# Mutations in a minibinder directed at a cold-shock protein

The binder covered one face of a cold-shock protein's β-sheet, where exposed aromatic rings lay between loops bearing acidic residues and a lysine.

Target sequence: MATGTVDFFNDTGGYGFIETEDADEDVFFHMEDVGGPDLEEGQEVEFEIEDAPKGPRAKNLKRLE

Starting sequence of the 89-residue minibinder: RRLRRRYRRLYFPLPSPDGNGLVYAEVVISTYDADDLEDIPDDELVQIVIHFSYDGNDRIFVARIRGGEFSIERLIEILLEYYNEFLSQ

In silico complex, binder last:
Amino acid sequence: MATGTVDFFNDTGGYGFIETEDADEDVFFHMEDVGGPDLEEGQEVEFEIEDAPKGPRAKNLKRLE
Amino acid sequence: RRLRRRYRRLYFPLPSPDGNGLVYAEVVISTYDADDLEDIPDDELVQIVIHFSYDGNDRIFVARIRGGEFSIERLIEILLEYYNEFLSQ
């Protein structure tokens, strides 16, 4: 379980990156792994980090309110 | 506390597979300290996201390389490799 802030969001591509202290690099996410429609840069989120051959990826991403 | 990552967006035209125009790859390059893609520190992790959209299909590829391995030539190689993979769908 990790937390962070959406640092970059490409709404056309449906992906972004999360800045977090729980990883050494920004964590990639795709909107298919997001439990809600309205993400924007600066949004605080909770997520799981999945290690993948091409680097960390966020799963089960949720907005923190 | 370090500098925030910078995100640079580029569009790269590629010939369409049917010969009727162009397919544009959207390329997003993530760096920490570089203001210029030619001056990325050798040990910096460069994250590259490539988004292809063609004929109702779209797909996203992510590559991560070190700044010492980054160049425009290397970027084009990665782009073409993933474009070929995208078209094989």

Structures and binding effects alike were evaluated in silico, not measured. Residues belong to the binder unless assigned to the target.

At the outset, Tyr7, Val28, Gln47, Val49, Ile60 and Val62, spread over four strands, covered target Phe8, Tyr15, Phe17 and Phe28. Around them, Glu26 hydrogen-bonded to target Asn10 and Tyr82 to target Lys54, while Arg64 formed a salt bridge with target Glu25. Each mutant was built from, and compared with, the best design so far, called the parent sequence.

## p.Ile60Leu and p.Val62Leu

With p.Ile60Leu and p.Val62Leu, predicted binding improved relative to the parent sequence. On the fourth strand, residue 60 kept target Tyr15 and exchanged target Phe28 for His30. The longer Leu62 still covered target Phe28 and also reached target Lys54, while Arg2 gained a hydrogen bond to the backbone of target Asp24. The leucines may have spread nonpolar contact more widely, and both were carried forward.

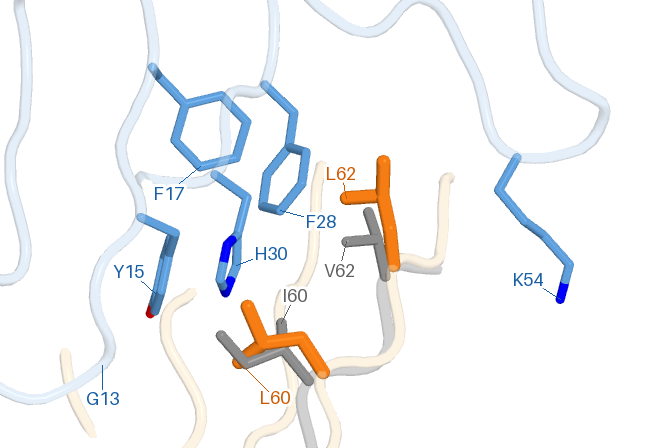
The p.Ile60Leu and p.Val62Leu sites, with old side chains gray, new ones orange, and target residues including Tyr15, Phe28, His30 and Lys54 blue. Each close-up shows one of several predicted models, with close polar atoms joined by dashes; a bond that most other predictions lack is treated as absent in the text.

## p.Leu45Ile and p.Gln47Met

Judged against the parent sequence, the mutant with p.Leu45Ile and p.Gln47Met had about the same modelled hold. On the third strand, Ile45 only grazed target Glu25, where leucine had packed. Met47 stayed against target Phe17 but lacked glutamine's hydrogen bond to the backbone of target Asp26, and Tyr82 lost its bond to target Lys54. These losses had no evident cost, and the parent sequence stayed.

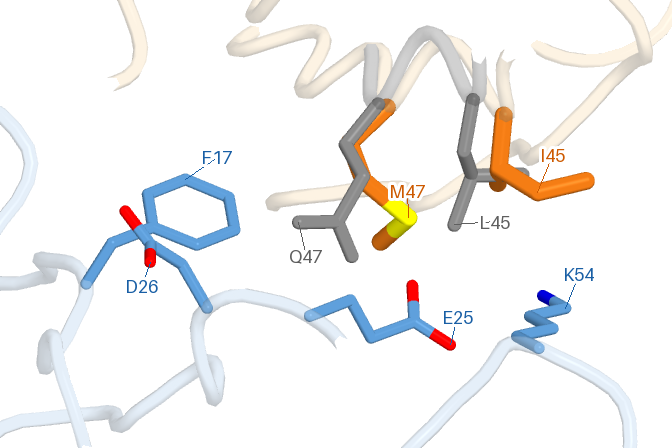
The p.Gln47Met and p.Leu45Ile sites with target Phe17, Glu25, Asp26 and Lys54.

## p.Ser30Ala, p.Leu45Pro and p.Arg64His

Together, p.Ser30Ala, p.Leu45Pro and p.Arg64His made a stronger predicted binder. Ala30 came lightly against target Phe17, and Pro45 preserved the packing with target Glu25. Arg64 had by then lost its salt bridge and merely rested on target Lys54 and Gly55; His64 kept those contacts and added packing and a hydrogen bond with target Glu25. The compact ring may have fitted better between the two loops, although its share was not isolated. All three mutations were kept.

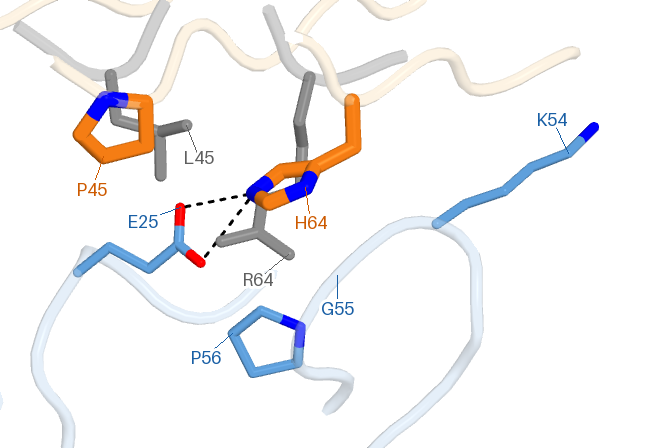
The p.Arg64His and p.Leu45Pro sites with target Glu25, Lys54, Gly55 and Pro56.

## p.Glu26Ile and p.His64Asp

With p.Glu26Ile and p.His64Asp, computed binding weakened greatly. On the second strand, nonpolar Ile26 could not maintain the hydrogen bond to target Asn10. Asp64 replaced histidine's bond to target Glu25 with a nearby like charge, probably a repulsive one. A new salt bridge from Arg2 to target Glu19 evidently did not compensate, and the mutant was discarded.

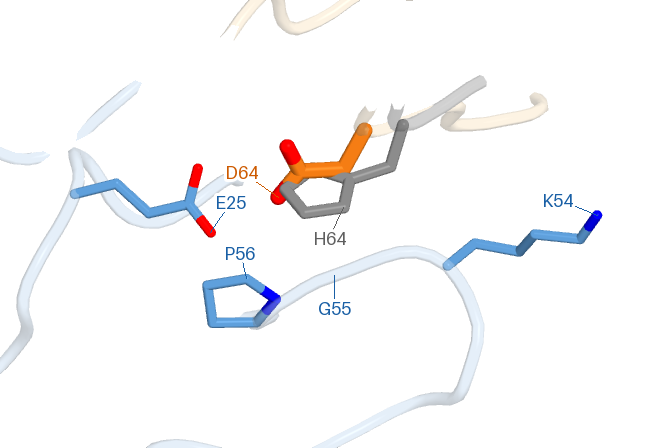
The p.His64Asp site with target Glu25, Lys54, Gly55 and Pro56.

## p.Glu38Asp and p.Leu79Ile

The predicted hold of the mutant with p.Glu38Asp and p.Leu79Ile was neither appreciably firmer nor looser. Residue 38, in a loop, and residue 79, in the helix, made no lasting contact with the target before or after these conservative changes. Neither was retained.

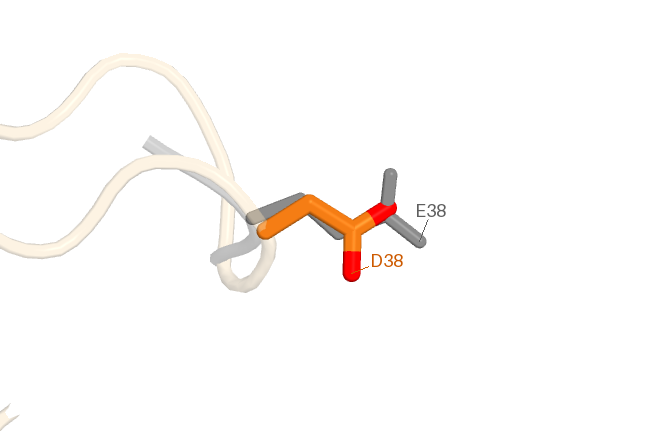
The p.Glu38Asp site, with no target residue near enough to draw.

## p.Val23Ile and p.Asn84Arg

The mutations p.Val23Ile and p.Asn84Arg left a binder expected to be about equally good. Neither the added bulk on the second strand nor the new charge on the helix brought these positions into contact with the target, and the parent sequence stood.

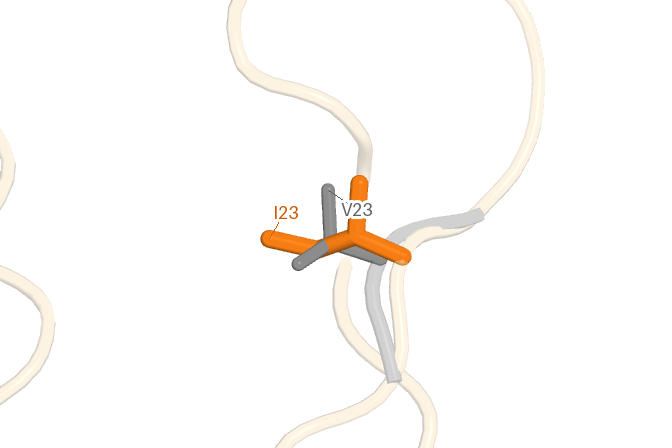
The p.Val23Ile site, with no target residue near enough to draw.

## p.Tyr24Leu and p.Ser53Arg

With p.Tyr24Leu and p.Ser53Arg, modelled binding was essentially unchanged. Residue 24 had no steady partner in either form. The long Arg53, on the third strand, just brushed target Thr12, apparently too lightly to matter. Both mutations were dropped.

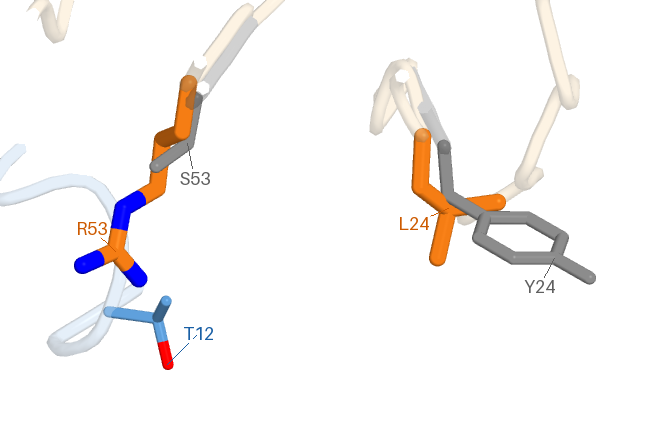
The p.Ser53Arg and p.Tyr24Leu sites with target Thr12.

## p.Glu26His and p.Val49Leu

Against the parent sequence, the mutant with p.Glu26His and p.Val49Leu had a far looser predicted hold. It could not be placed reliably on the target, so its contacts were unknown. Glu26 had bonded to target Asn10, and Val49 had nestled among target Tyr15, Phe17 and Phe28. Disturbing either arrangement could have been responsible, and neither mutation was kept.

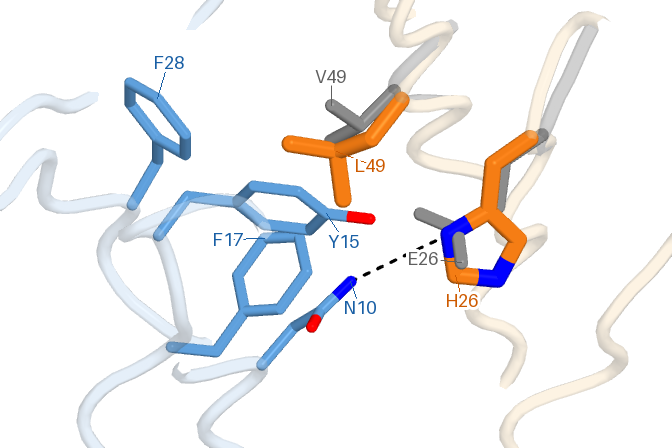
The p.Val49Leu and p.Glu26His sites with target Asn10, Tyr15, Phe17 and Phe28.

## p.Arg8Phe and p.Pro13Arg

The pair p.Arg8Phe and p.Pro13Arg yielded a binder computed to be stronger. Neither first-strand position engaged the target before or after, but new packing appeared elsewhere: Tyr7 with target Asp7, Arg9 with target Phe8, and His51 with target Gly13. The effect was presumably indirect, perhaps because proline distorts β-strands whereas phenylalanine suits them. Both mutations entered the parent sequence.

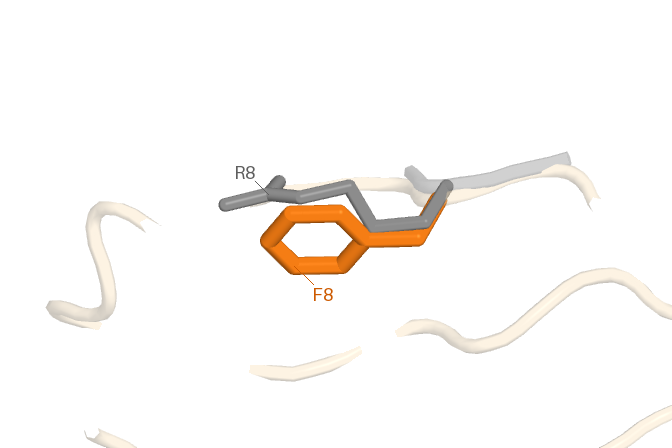
The p.Arg8Phe site, with no target residue near enough to draw.

## p.Arg2Tyr and p.Leu60Gln

With p.Arg2Tyr and p.Leu60Gln, predicted binding weakened. Loop residue 2 lost its glancing contact with target Thr20 and Glu21, and His51 left target Thr12. Gln60 stayed on target Tyr15 but traded packing against target His30 for hydrogen bonds to that residue and the backbone of target Gly13. Those bonds may not have repaid the cost of stripping water from an amide. The mutant was set aside.

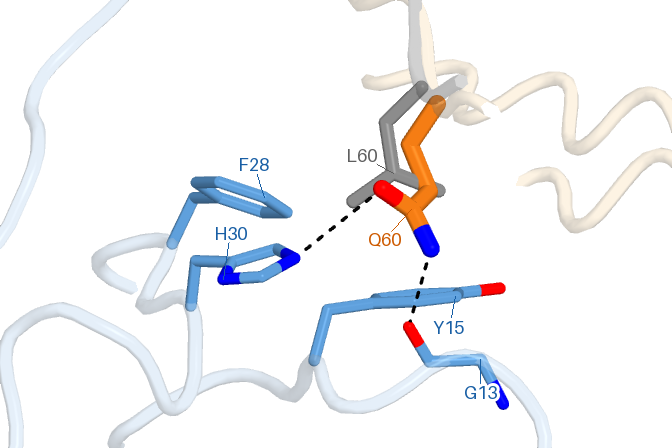
The p.Leu60Gln site with target Gly13, Tyr15, Phe28 and His30.

## p.Glu38Asp and p.Gln47Met

Judged against the parent sequence, the mutant with p.Glu38Asp and p.Gln47Met had a firmer modelled hold. Asp38 remained out of contact. Met47 kept target Phe17 while giving up hydrogen bonds to target Glu25 and the backbone of target Asp26. A flexible thioether suits an aromatic ring, but each mutation had appeared earlier in a mutant that gained nothing. The benefit may therefore have depended on the surrounding sequence. Both were adopted.

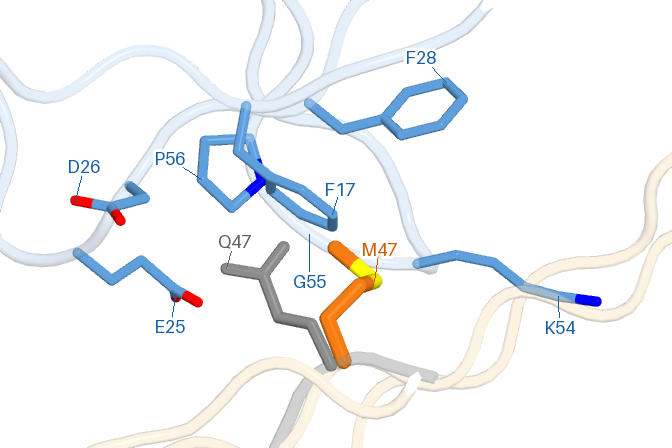
The p.Gln47Met site with target residues including Phe17, Glu25, Asp26 and Phe28.

## p.Tyr32Glu, p.Met47Gln and p.Val49Ile

Combined, p.Tyr32Glu, p.Met47Gln and p.Val49Ile left a weaker predicted binder. Tyr32, on the second strand, had lain against target Glu25 and Asp26 and hydrogen-bonded to the latter; Glu32 engaged neither, plausibly through charge repulsion. Arg5 also lost its salt bridge to target Glu19, and Arg2 its bond to target Asp24. Gln47 recovered its hydrogen bonds and Ile49 kept all three aromatic partners, which cast suspicion on position 32 without isolating it. None was retained.

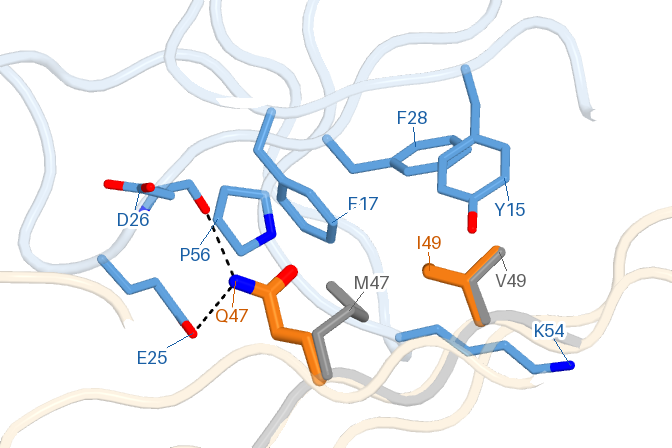
The p.Met47Gln and p.Val49Ile sites with target residues including Tyr15, Phe17, Glu25, Asp26 and Phe28.

## p.Glu26Tyr and p.Tyr82Gln

With p.Glu26Tyr and p.Tyr82Gln, computed binding declined. Tyr26 leaned on target Asn10 without bonding to it, and the shorter Gln82 no longer reached target Lys54 from the helix. Leu60 also slipped off target His30. Losing two peripheral hydrogen bonds probably contributed, and the parent sequence stayed.

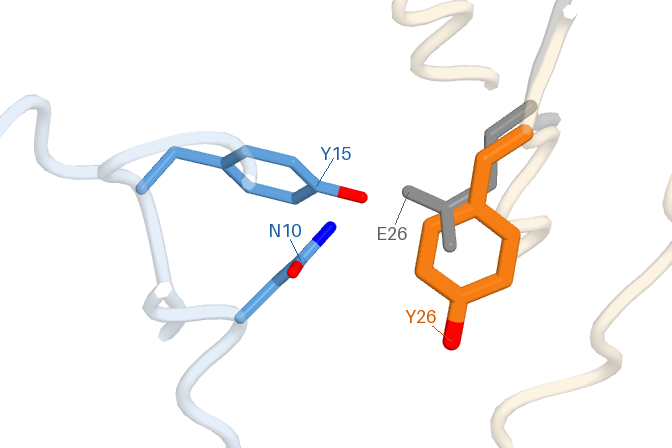
The p.Glu26Tyr site with target Asn10 and Tyr15.

## p.Arg5Leu and p.Val49Met

The expected hold of the mutant with p.Arg5Leu and p.Val49Met was much looser. Arg5, on the first strand, had formed salt bridges with target Glu19 and Asp26, whereas Leu5 offered only packing against target Phe17 and Asp26. Met49 lost target Phe28, and the hydrogen bonds from Arg2 to target Asp24 and from Tyr7 to target Asp26 disappeared. Both charge pairing and central fit seemed to suffer, and the mutant was discarded.

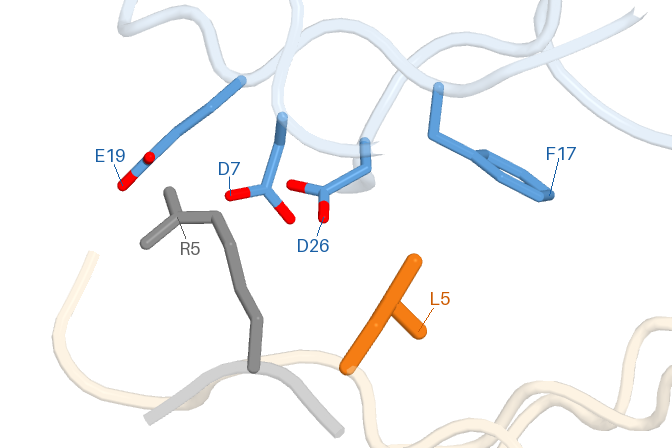
The p.Arg5Leu site with target Asp7, Phe17, Glu19 and Asp26.

## p.Arg2Lys and p.Arg5Lys

The mutations p.Arg2Lys and p.Arg5Lys gave a binder modelled as weaker. Lys2 lacked the bond to the backbone of target Asp24, and Lys5 kept the salt bridge to target Glu19 but not that to target Asp26. Since charge was conserved, arginine's broad guanidinium group, able to serve several acceptors at once, probably mattered. Both arginines stayed.

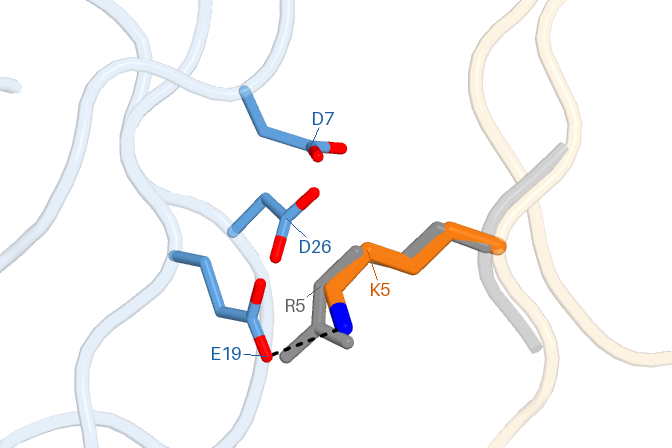
The p.Arg5Lys site with target Asp7, Glu19 and Asp26.

## p.Arg5Ile and p.Glu26Lys

With p.Arg5Ile and p.Glu26Lys, predicted binding fell sharply. One mutation removed the charge facing target Glu19 and Asp26, and the other replaced a hydrogen-bond acceptor with a donor beside target Asn10. The modelled complex was too uncertain for its contacts to explain the result, and neither mutation was kept.

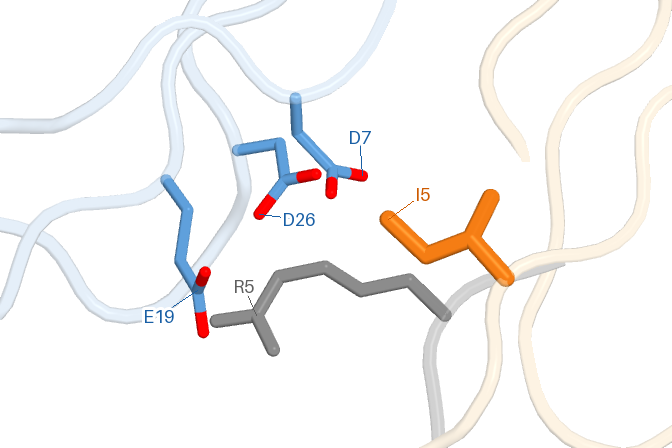
The p.Arg5Ile site with target Asp7, Glu19 and Asp26.

## p.Arg5His and p.Leu60Phe

Compared with the parent sequence, the mutant with p.Arg5His and p.Leu60Phe had a far looser computed hold. His5 hydrogen-bonded to target Asp26 but formed neither salt bridge, and Phe60 kept target His30 while losing target Tyr15. Histidine was perhaps too short and weakly charged, and phenylalanine too bulky. Arg2 moved from target Asp24 to Glu19 and Met47 reached target Gly55, but Tyr32 lost a bond to target Asp26 and His51 left target Thr12. The mutant was not retained.

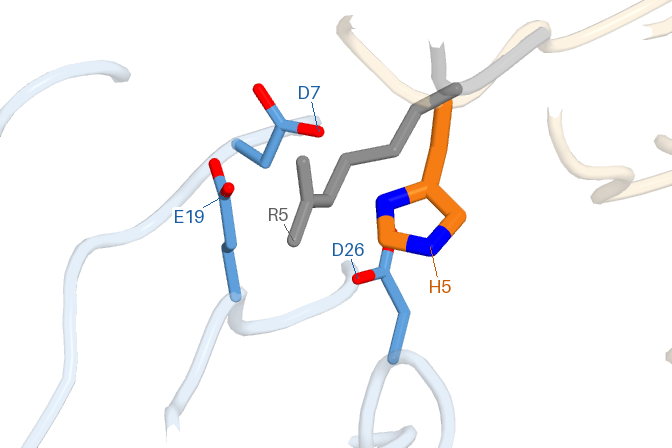
The p.Arg5His site with target Asp7, Glu19 and Asp26.

## The resulting design

The best design carried p.Arg8Phe, p.Pro13Arg, p.Ser30Ala, p.Glu38Asp, p.Leu45Pro, p.Gln47Met, p.Ile60Leu, p.Val62Leu and p.Arg64His. It was predicted to bind far better than the starting design, through a confidently modelled interface.

Final sequence: RRLRRRYFRLYFRLPSPDGNGLVYAEVVIATYDADDLDDIPDDEPVMIVIHFSYDGNDRLFLAHIRGGEFSIERLIEILLEYYNEFLSQ

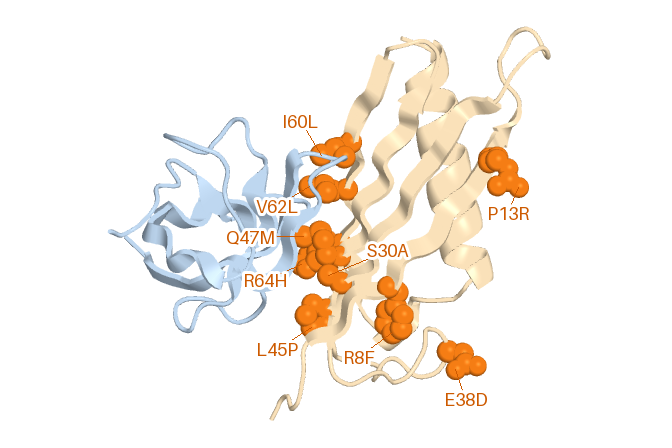
The whole final complex, with the target pale blue, the binder pale orange, and side chains that differ from the start as orange spheres.

## What this target wants from a binder

Because mutations always came in groups, preferences at single positions remain inferences. Over the target's Phe8, Tyr15, Phe17 and Phe28, the predictions favored a largely nonpolar sheet of Tyr7, Val28, Ala30, Met47, Val49, Leu60 and Leu62. Fit appeared to matter: every mutant with a larger residue at 49, or with glutamine or phenylalanine at 60, fared worse.

Along the target's acidic rim, they favored hydrogen-bond donors of suitable reach: Arg5 spanning target Glu19 and Asp26, Tyr32 at target Asp26, His64 at target Glu25, and Arg2 at the backbone of target Asp24. Glu26 at target Asn10 and Tyr82 at target Lys54 completed the border, while Phe8 or Arg13 may have supported the interface indirectly.

The predictions argued against replacing Arg5 or Glu26, since every such mutant lost ground, and against placing acids at 32 or 64, where they would face the target's own carboxylates.